Designing a minibinder for a CopZ zinc binding domain-containing protein

The target, from Selenihalanaerobacter shriftii: MSDCGCDCGCNDVQSKEQESNLLECPTCGEEGKGVPFDVIKTFINKDLRRDITNGEFYICLNSKCKTAYYNKNGDYLFSINGIQKPIWFKEGSKPKIACYCNDITYEQVKKAVNQYDLRSWKEIVLHYNEKIICKCSKLNPTGECCSDNFNKVIDRF

The starting binder: QRLRERRRESFEVTVNGETFHLDAYSIREAARAFSALMDAAEERKDEKLAKSFLFFNLKDLERLKELAEKLGLSIIQ

Folding the sequences together gives this model.
């Protein structure tokens, strides 16, 4: 089981403006999840978000839908073609990223497990990096901690 | 005044057999049309055209008309 290292920073930043944490994707109708605005600043190029300084944004969770982020008012819809890093669960996205904070891909997890028998998030992060970074509320496309998904990726290999 | 009449106009476009009725208040229909147009652009494998689908304001009907026209689709008003 992962330590609280990833959880400590991620959960503190999510916040109060997300009372209604769900909104249907206008494209596919599936329920999407609110994300902190820092996620938008990370995933959307400045040129595309030019005058956007705040707002309630949501990620489309449907793997088959080409919408990435949208707001409640309909003023802004960003497609998966308009984001700076791929969203791991979207079909056709490459590379599949297992930990956005520490820049670890599925292939790197596979190598760490199969070649070095590393089986925890912490071991794998420190294998590739000098230190651990936990800023999932800013760096993860959903704003959530990556630990559960990372553990699932470990278990695949 | 004439500009205000144009802002309230509606139009239809058919993309791959599906017809979308679009007006200034139909944001879901606009989102679905944008997605269908993006799929059509990708089917053409035209990278320049596909880059037109990075960002969209769902209330921007003129942009939807422009995208449909770039794909050679007819606009019916």
């Amino acid at each position: 089981m992962s330590d609280c290292g990833c959880d400590c920073g991620c959960n503190d930043v999510q916040s109060k403006e997300q009372e209604s944490n769900l909104l249907e994707c206008p494209t596919c109708g599936e329920e999407g999840k609110g994300v902190p605005f820092d996620v938008i600043k990370t995933f959307i190029n400045k040129d595309l978000r030019r005058d956007i300084t705040n707002g309630e944004f949501y990620i489309c969770l449907n793997s088959k839908c080409k919408t990435a982020y949208y707001n409640k008012n309909g003023d802004y819809l960003f497609s998966i073609n308009g984001i700076q890093k791929p969203i791991w669960f979207k079909e056709g996205s490459k590379p599949k990223i297992a930990c956005y904070c520490n820049d670890i891909t599925y292939e790197q997890v596979k190598k760490a497990v199969n070649q070095y028998d590393l089986r925890s998030w912490k071991e794998i992060v420190l294998h590739y990096n000098e230190k651990i970074i936990c800023k999932c509320s800013k760096l993860n496309p959903t704003g959530e901690c990556c630990s559960d998904n990372f553990n699932k990726v470990i278990d695949r290999f | 005044q004439r500009l205000r009449e144009r802002r309230r106009e509606s139009f239809e476009v058919t993309v791959n057999g599906e017809t979308f009725h679009l007006d200034a208040y139909s944001i879901r229909e606009a989102a679905r049309a944008f997605s269908a147009l993006m799929d059509a652009a990708e089917e053409r494998k035209d990278e320049k055209l596909a880059k037109s689908f990075l960002f969209f304001n769902l209330k921007d009907l003129e942009r939807l008309k422009e995208l449909a026209e770039k794909l050679g689709l007819s606009i019916i008003q």

The binder's second helix lies across target residues P26, T27, L77 and K66. A binder loop, F53 to K59, runs alongside target G74 to G82, making backbone hydrogen bonds with G74, L77 and S79. All structures and binding outcomes here are computer predictions, not measurements. Each round makes one binder substitution in the baseline, the best design so far.

1. What does A50G do in the binder's third helix, where alanine only grazes target N81? It is predicted to destabilize the complex severely, and no reliable binding arrangement emerges. So slight a contact hardly explains this, but glycine's flexibility may loosen the helix leading into the binding loop.

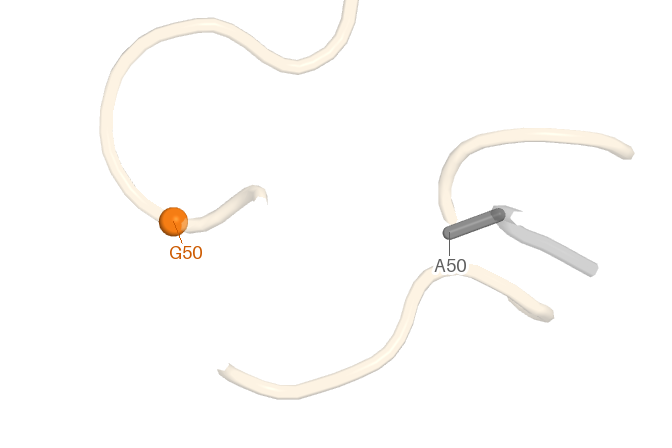
A50G has no target residue near enough to draw; close-ups show old side chains gray, new ones orange and target residues blue. Throughout, dashed lines are the polar contacts of just the one model drawn; the discussion ignores those that don't recur across predictions.

2. How does A31L fare in the second helix, where alanine rests against target P26 and T27? The variant is a far poorer predicted binder, with no dependable placement on the target. Leucine probably needs more room than this close approach allows.

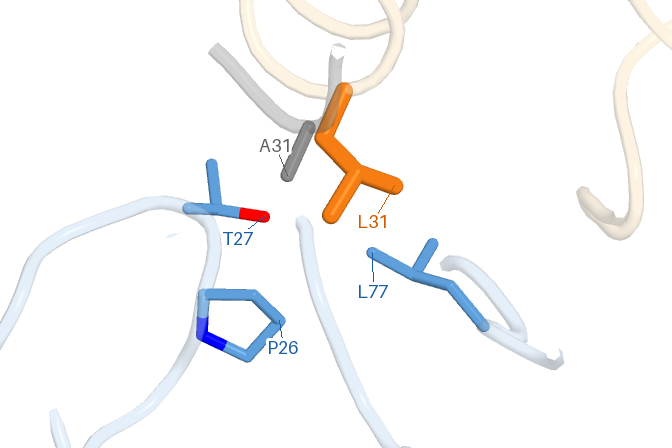
A31L with target P26, T27 and L77.

3. What about A50M, replacing the alanine at the edge of target N81? This is predicted to boost binding, and it becomes the baseline. Methionine also just brushes N81, so the contacts leave the gain unexplained, though unlike glycine it is comfortable in a helix.

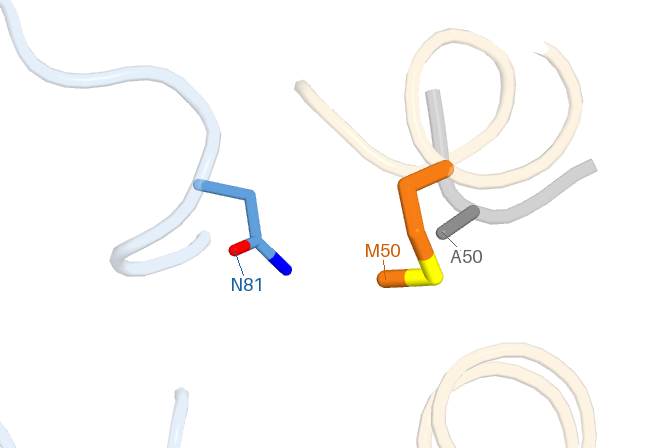
A50M with target N81.

4. What happens with L54F, where the loop leucine nestles against target L48, N81 and G82 and shares a backbone hydrogen bond with S79? Predicted binding is about the same, so leucine stays. Phenylalanine keeps all these contacts, suggesting that the patch accepts either hydrophobic shape.

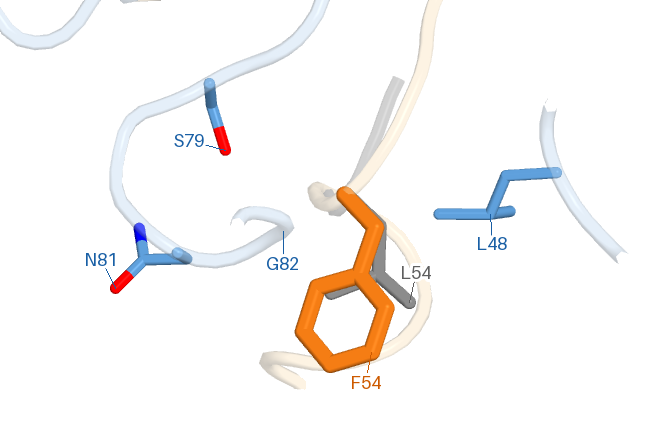
L54F with target L48, S79, N81 and G82.

5. And L58F, at a loop leucine that touches target P26, G74 and L77 and hydrogen-bonds to the G74 backbone? Expect a much weaker binder. The ring leaves P26 and meets D75, the backbone bond switches from G74 to D75, and binder K59 loses its bond to target N73. The larger side chain seems to push this end of the loop out of place.

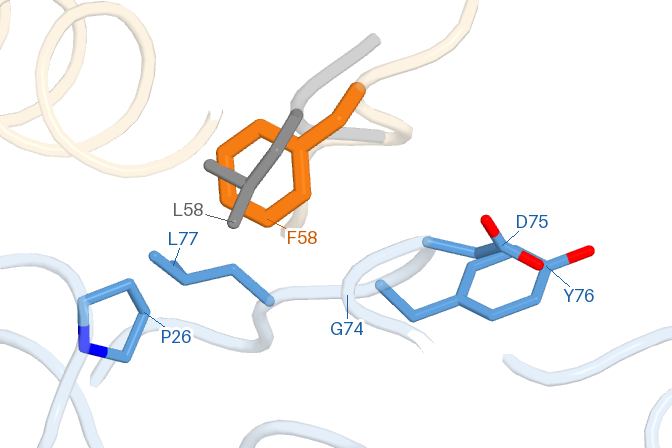
L58F with target P26, G74, D75, Y76 and L77.

6. How does a polar side chain, A31Q, compare with the alanine facing target P26 and T27? It is predicted to diminish binding sharply. The model finds no convincing complex, as with leucine, which points to size more than polarity.

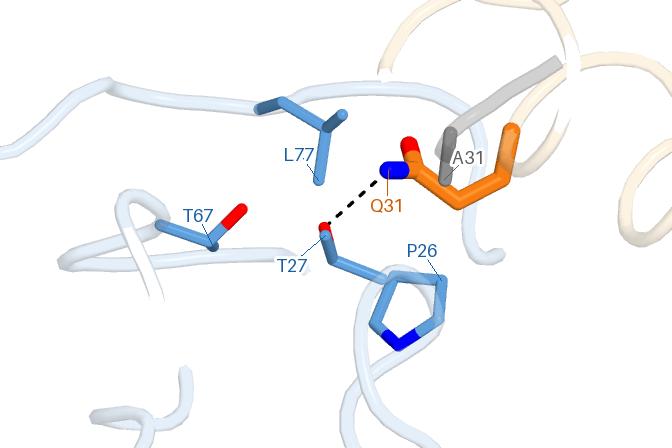
A31Q with target P26, T27, T67 and L77.

7. What comes of A31H, putting a ring where alanine meets target P26 and T27? The complex is predicted to be greatly destabilized. Histidine keeps P26, reaches L77 and hydrogen-bonds to the G74 backbone, but gives up T27. Binder M38 also loses target S79, and binder L54 loses L48, so making room for the ring apparently shifts the wider interface.

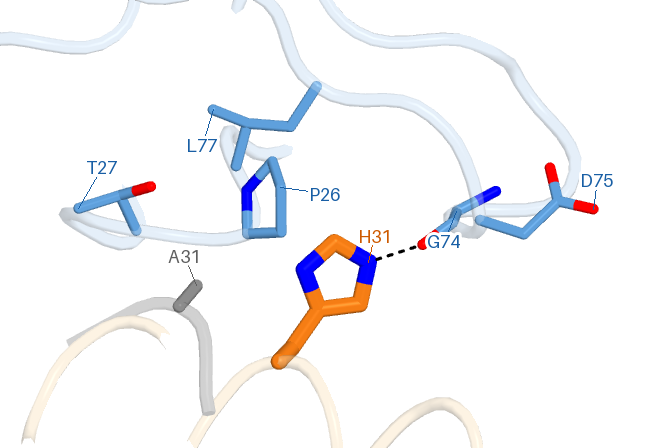
A31H with target P26, T27, G74, D75 and L77.

8. What does F56W do mid-loop, where phenylalanine's contact is a backbone hydrogen bond with target L77? This variant is expected to be a far weaker binder. The bond survives and no contacts change, so the cause is unclear; tryptophan may simply be too bulky.

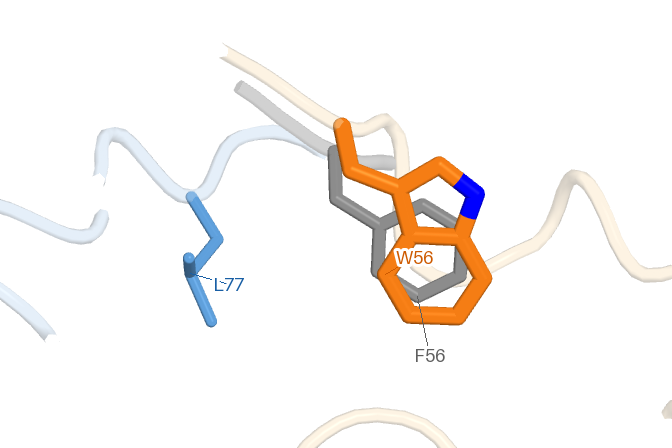
F56W with target L77.

9. How does the branched side chain of A31I compare with alanine against target P26 and T27? It makes a much poorer predicted binder. Isoleucine touches only P26, while binder L58 loses both P26 and its backbone bond to G74. Every larger residue tried here fares badly, suggesting that the helix must sit very close to the target.

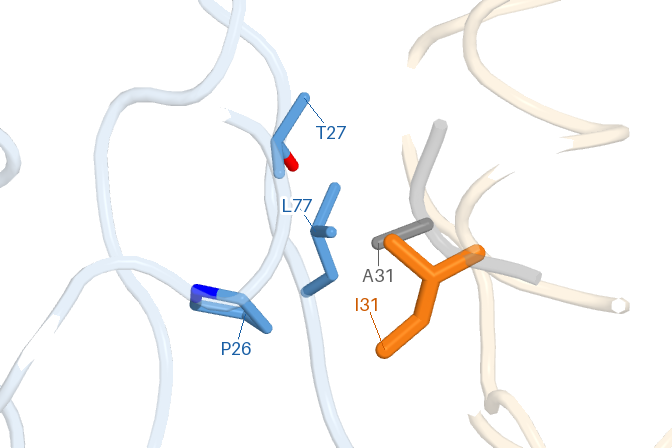
A31I with target P26, T27 and L77.

10. What follows from R28K, where the second-helix arginine forms a salt bridge with target E24? Predicted binding hardly moves, and the baseline keeps arginine. Lysine makes the same bridge, as its positive charge would suggest.

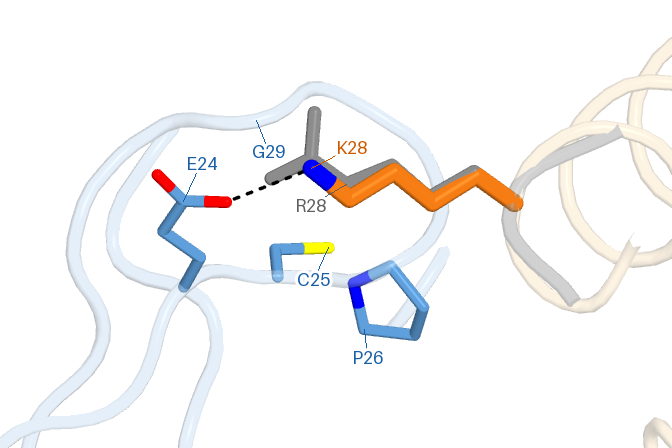
R28K with target E24, C25, P26 and G29.

11. What about F56N, at the phenylalanine whose backbone pairs with target L77? The substitution is predicted to diminish binding drastically, leaving no trustworthy bound structure. A small polar side chain probably gives the loop too little hydrophobic support near L77.

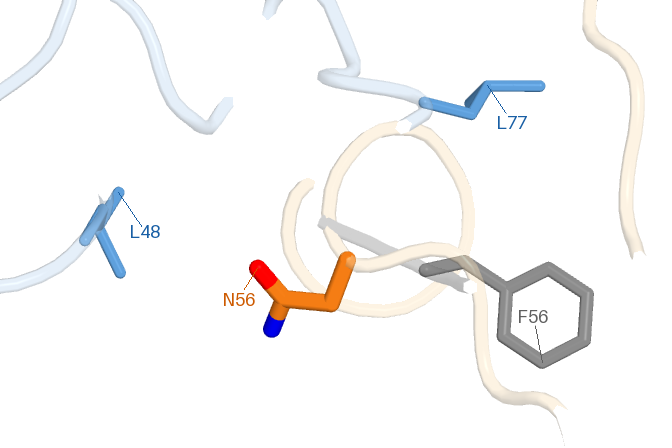
F56N, overlaid on the baseline's pose, with target L48 and L77.

12. What is the effect of F55E, which puts a charge where the loop phenylalanine leans on target F78? It is predicted to leave binding essentially unchanged, and is not kept. Glutamate still lies against F78, so an aromatic ring appears unnecessary here.

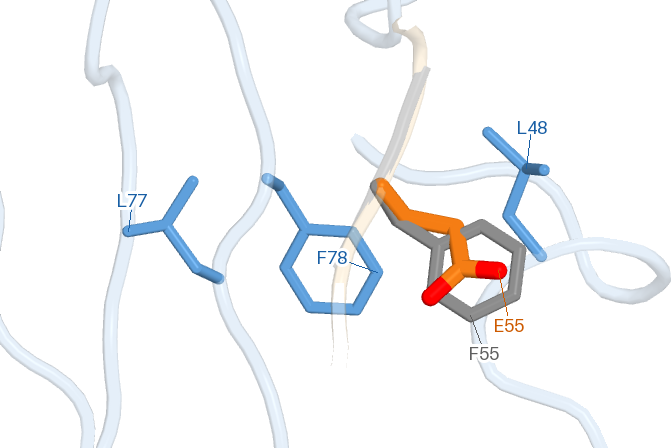
F55E with target L48, L77 and F78.

13. And F55P, at that same phenylalanine beside target F78? Proline is predicted to destabilize the complex heavily. It touches L48, Y76 and F78, but binder F53 loses its backbone bond to target S79, and binder M38 comes away from K66 and S79. Since glutamate is tolerated, the likely trouble is proline's rigid backbone distorting the loop.

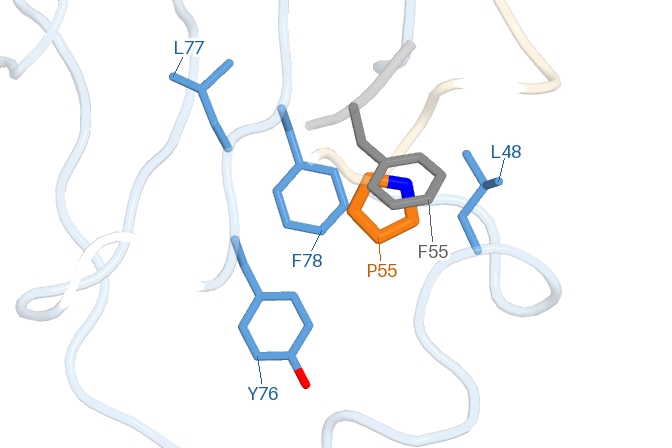
F55P with target L48, Y76, L77 and F78.

14. How does R32Q fare in the second helix, where arginine now only skims target P26 and T27? It is a comparable predicted binder, so arginine remains. Glutamine settles against T27, and the positive charge seems dispensable.

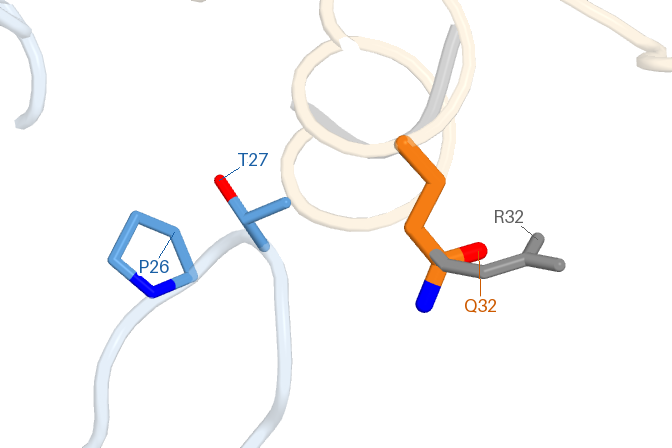
R32Q with target P26 and T27.

15. What does L58I do to the leucine that contacts target P26, G74 and L77 and bonds to the G74 backbone? The result is expected to be a weaker binder. Isoleucine touches the same residues, but the G74 bond disappears, along with the bond from binder K59 to target N73. Phenylalanine loses these bonds too, so leucine's particular shape probably keeps them aligned.

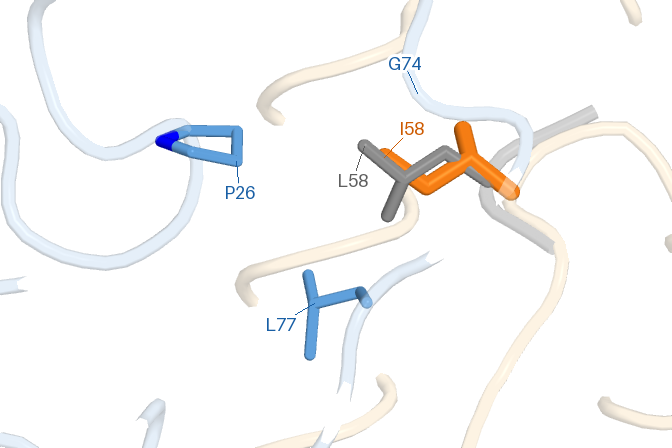
L58I with target P26, G74 and L77.

16. What happens with F56I, where phenylalanine hydrogen-bonds to target L77 through its backbone? It is predicted to stabilize the complex and joins M50 in the baseline. Isoleucine keeps the bond and adds side-chain packing on L77, while binder I27 now reaches target G74. Taken with tryptophan and asparagine, this suggests a preference for a compact hydrophobic residue; isoleucine's branching also suits an extended backbone.

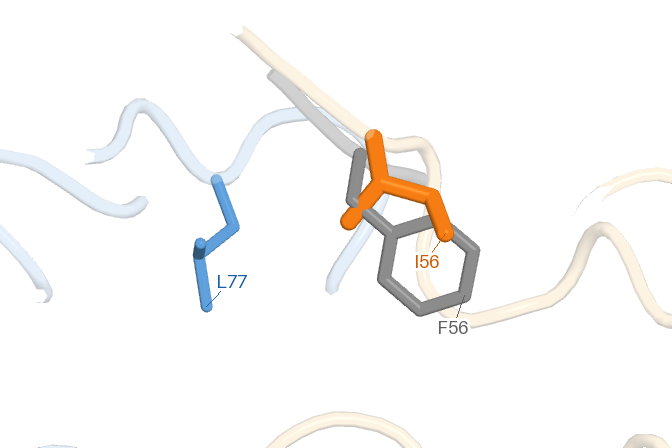
F56I with target L77.

17. What about R28Y, given that arginine in this baseline rests on target P26 without bridging to E24? Predicted binding stays about level, and the baseline stands. Tyrosine also rests on P26, though binder I27 loses its contact with G74. The position appears not to need a charge.

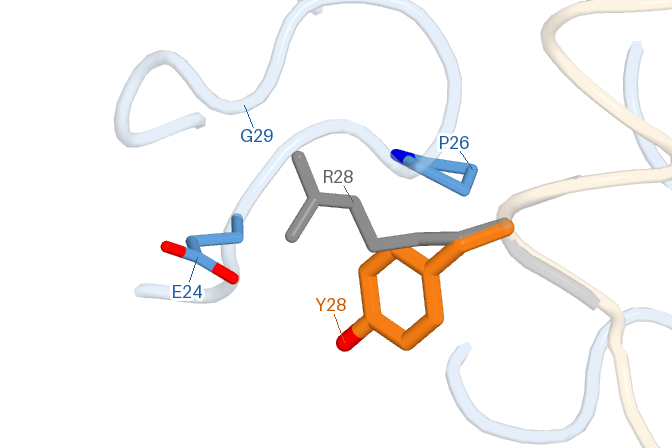
R28Y with target E24, P26 and G29.

18. How does E42D affect the second-helix glutamate that forms a salt bridge with target K66? It is expected to bind about equally well, so glutamate is retained. Aspartate preserves the bridge, presumably because the flexible lysine can reach either acid.

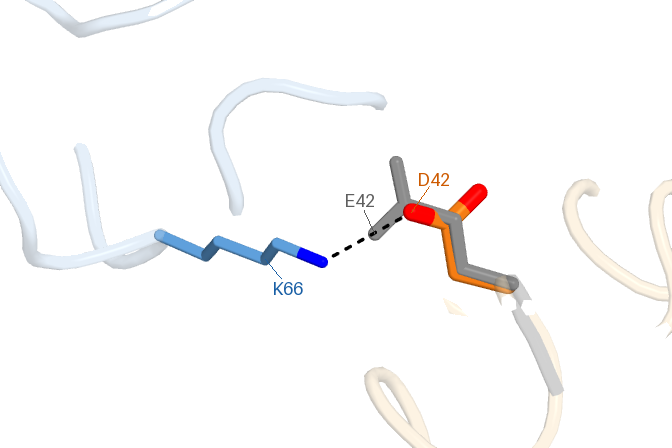
E42D with target K66.

The best design carries A50M and F56I, and is a far better predicted binder than the start, with a confidently modelled interface: QRLRERRRESFEVTVNGETFHLDAYSIREAARAFSALMDAAEERKDEKLMKSFLFINLKDLERLKELAEKLGLSIIQ

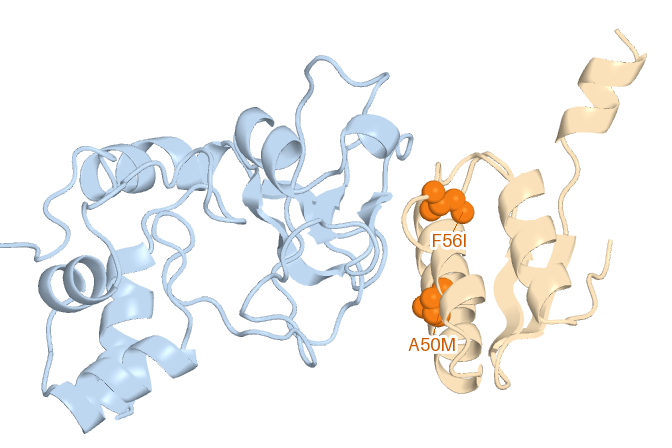
The final complex, with the target pale blue, the binder pale orange and the side chains that differ from the start as orange spheres.

What does this target want from a binder? The predictions favor a loop whose backbone pairs with target S79, L77 and G74, through binder positions 53, 54, 56 and 58. They favor isoleucine at 56 against target L77, and leucine at 58 against P26, G74 and L77. Position 54 takes leucine or phenylalanine beside target L48.

In the helices, they favor alanine at binder position 31, close to target P26 and T27, and methionine at 50, for reasons the contacts do not reveal. Either acid at 42 can pair with target K66. Positions 28, 32 and 55 allow some variety. The predictions argue against larger residues at 31, glycine at 50, proline at 55, tryptophan or asparagine at 56, and phenylalanine or isoleucine at 58.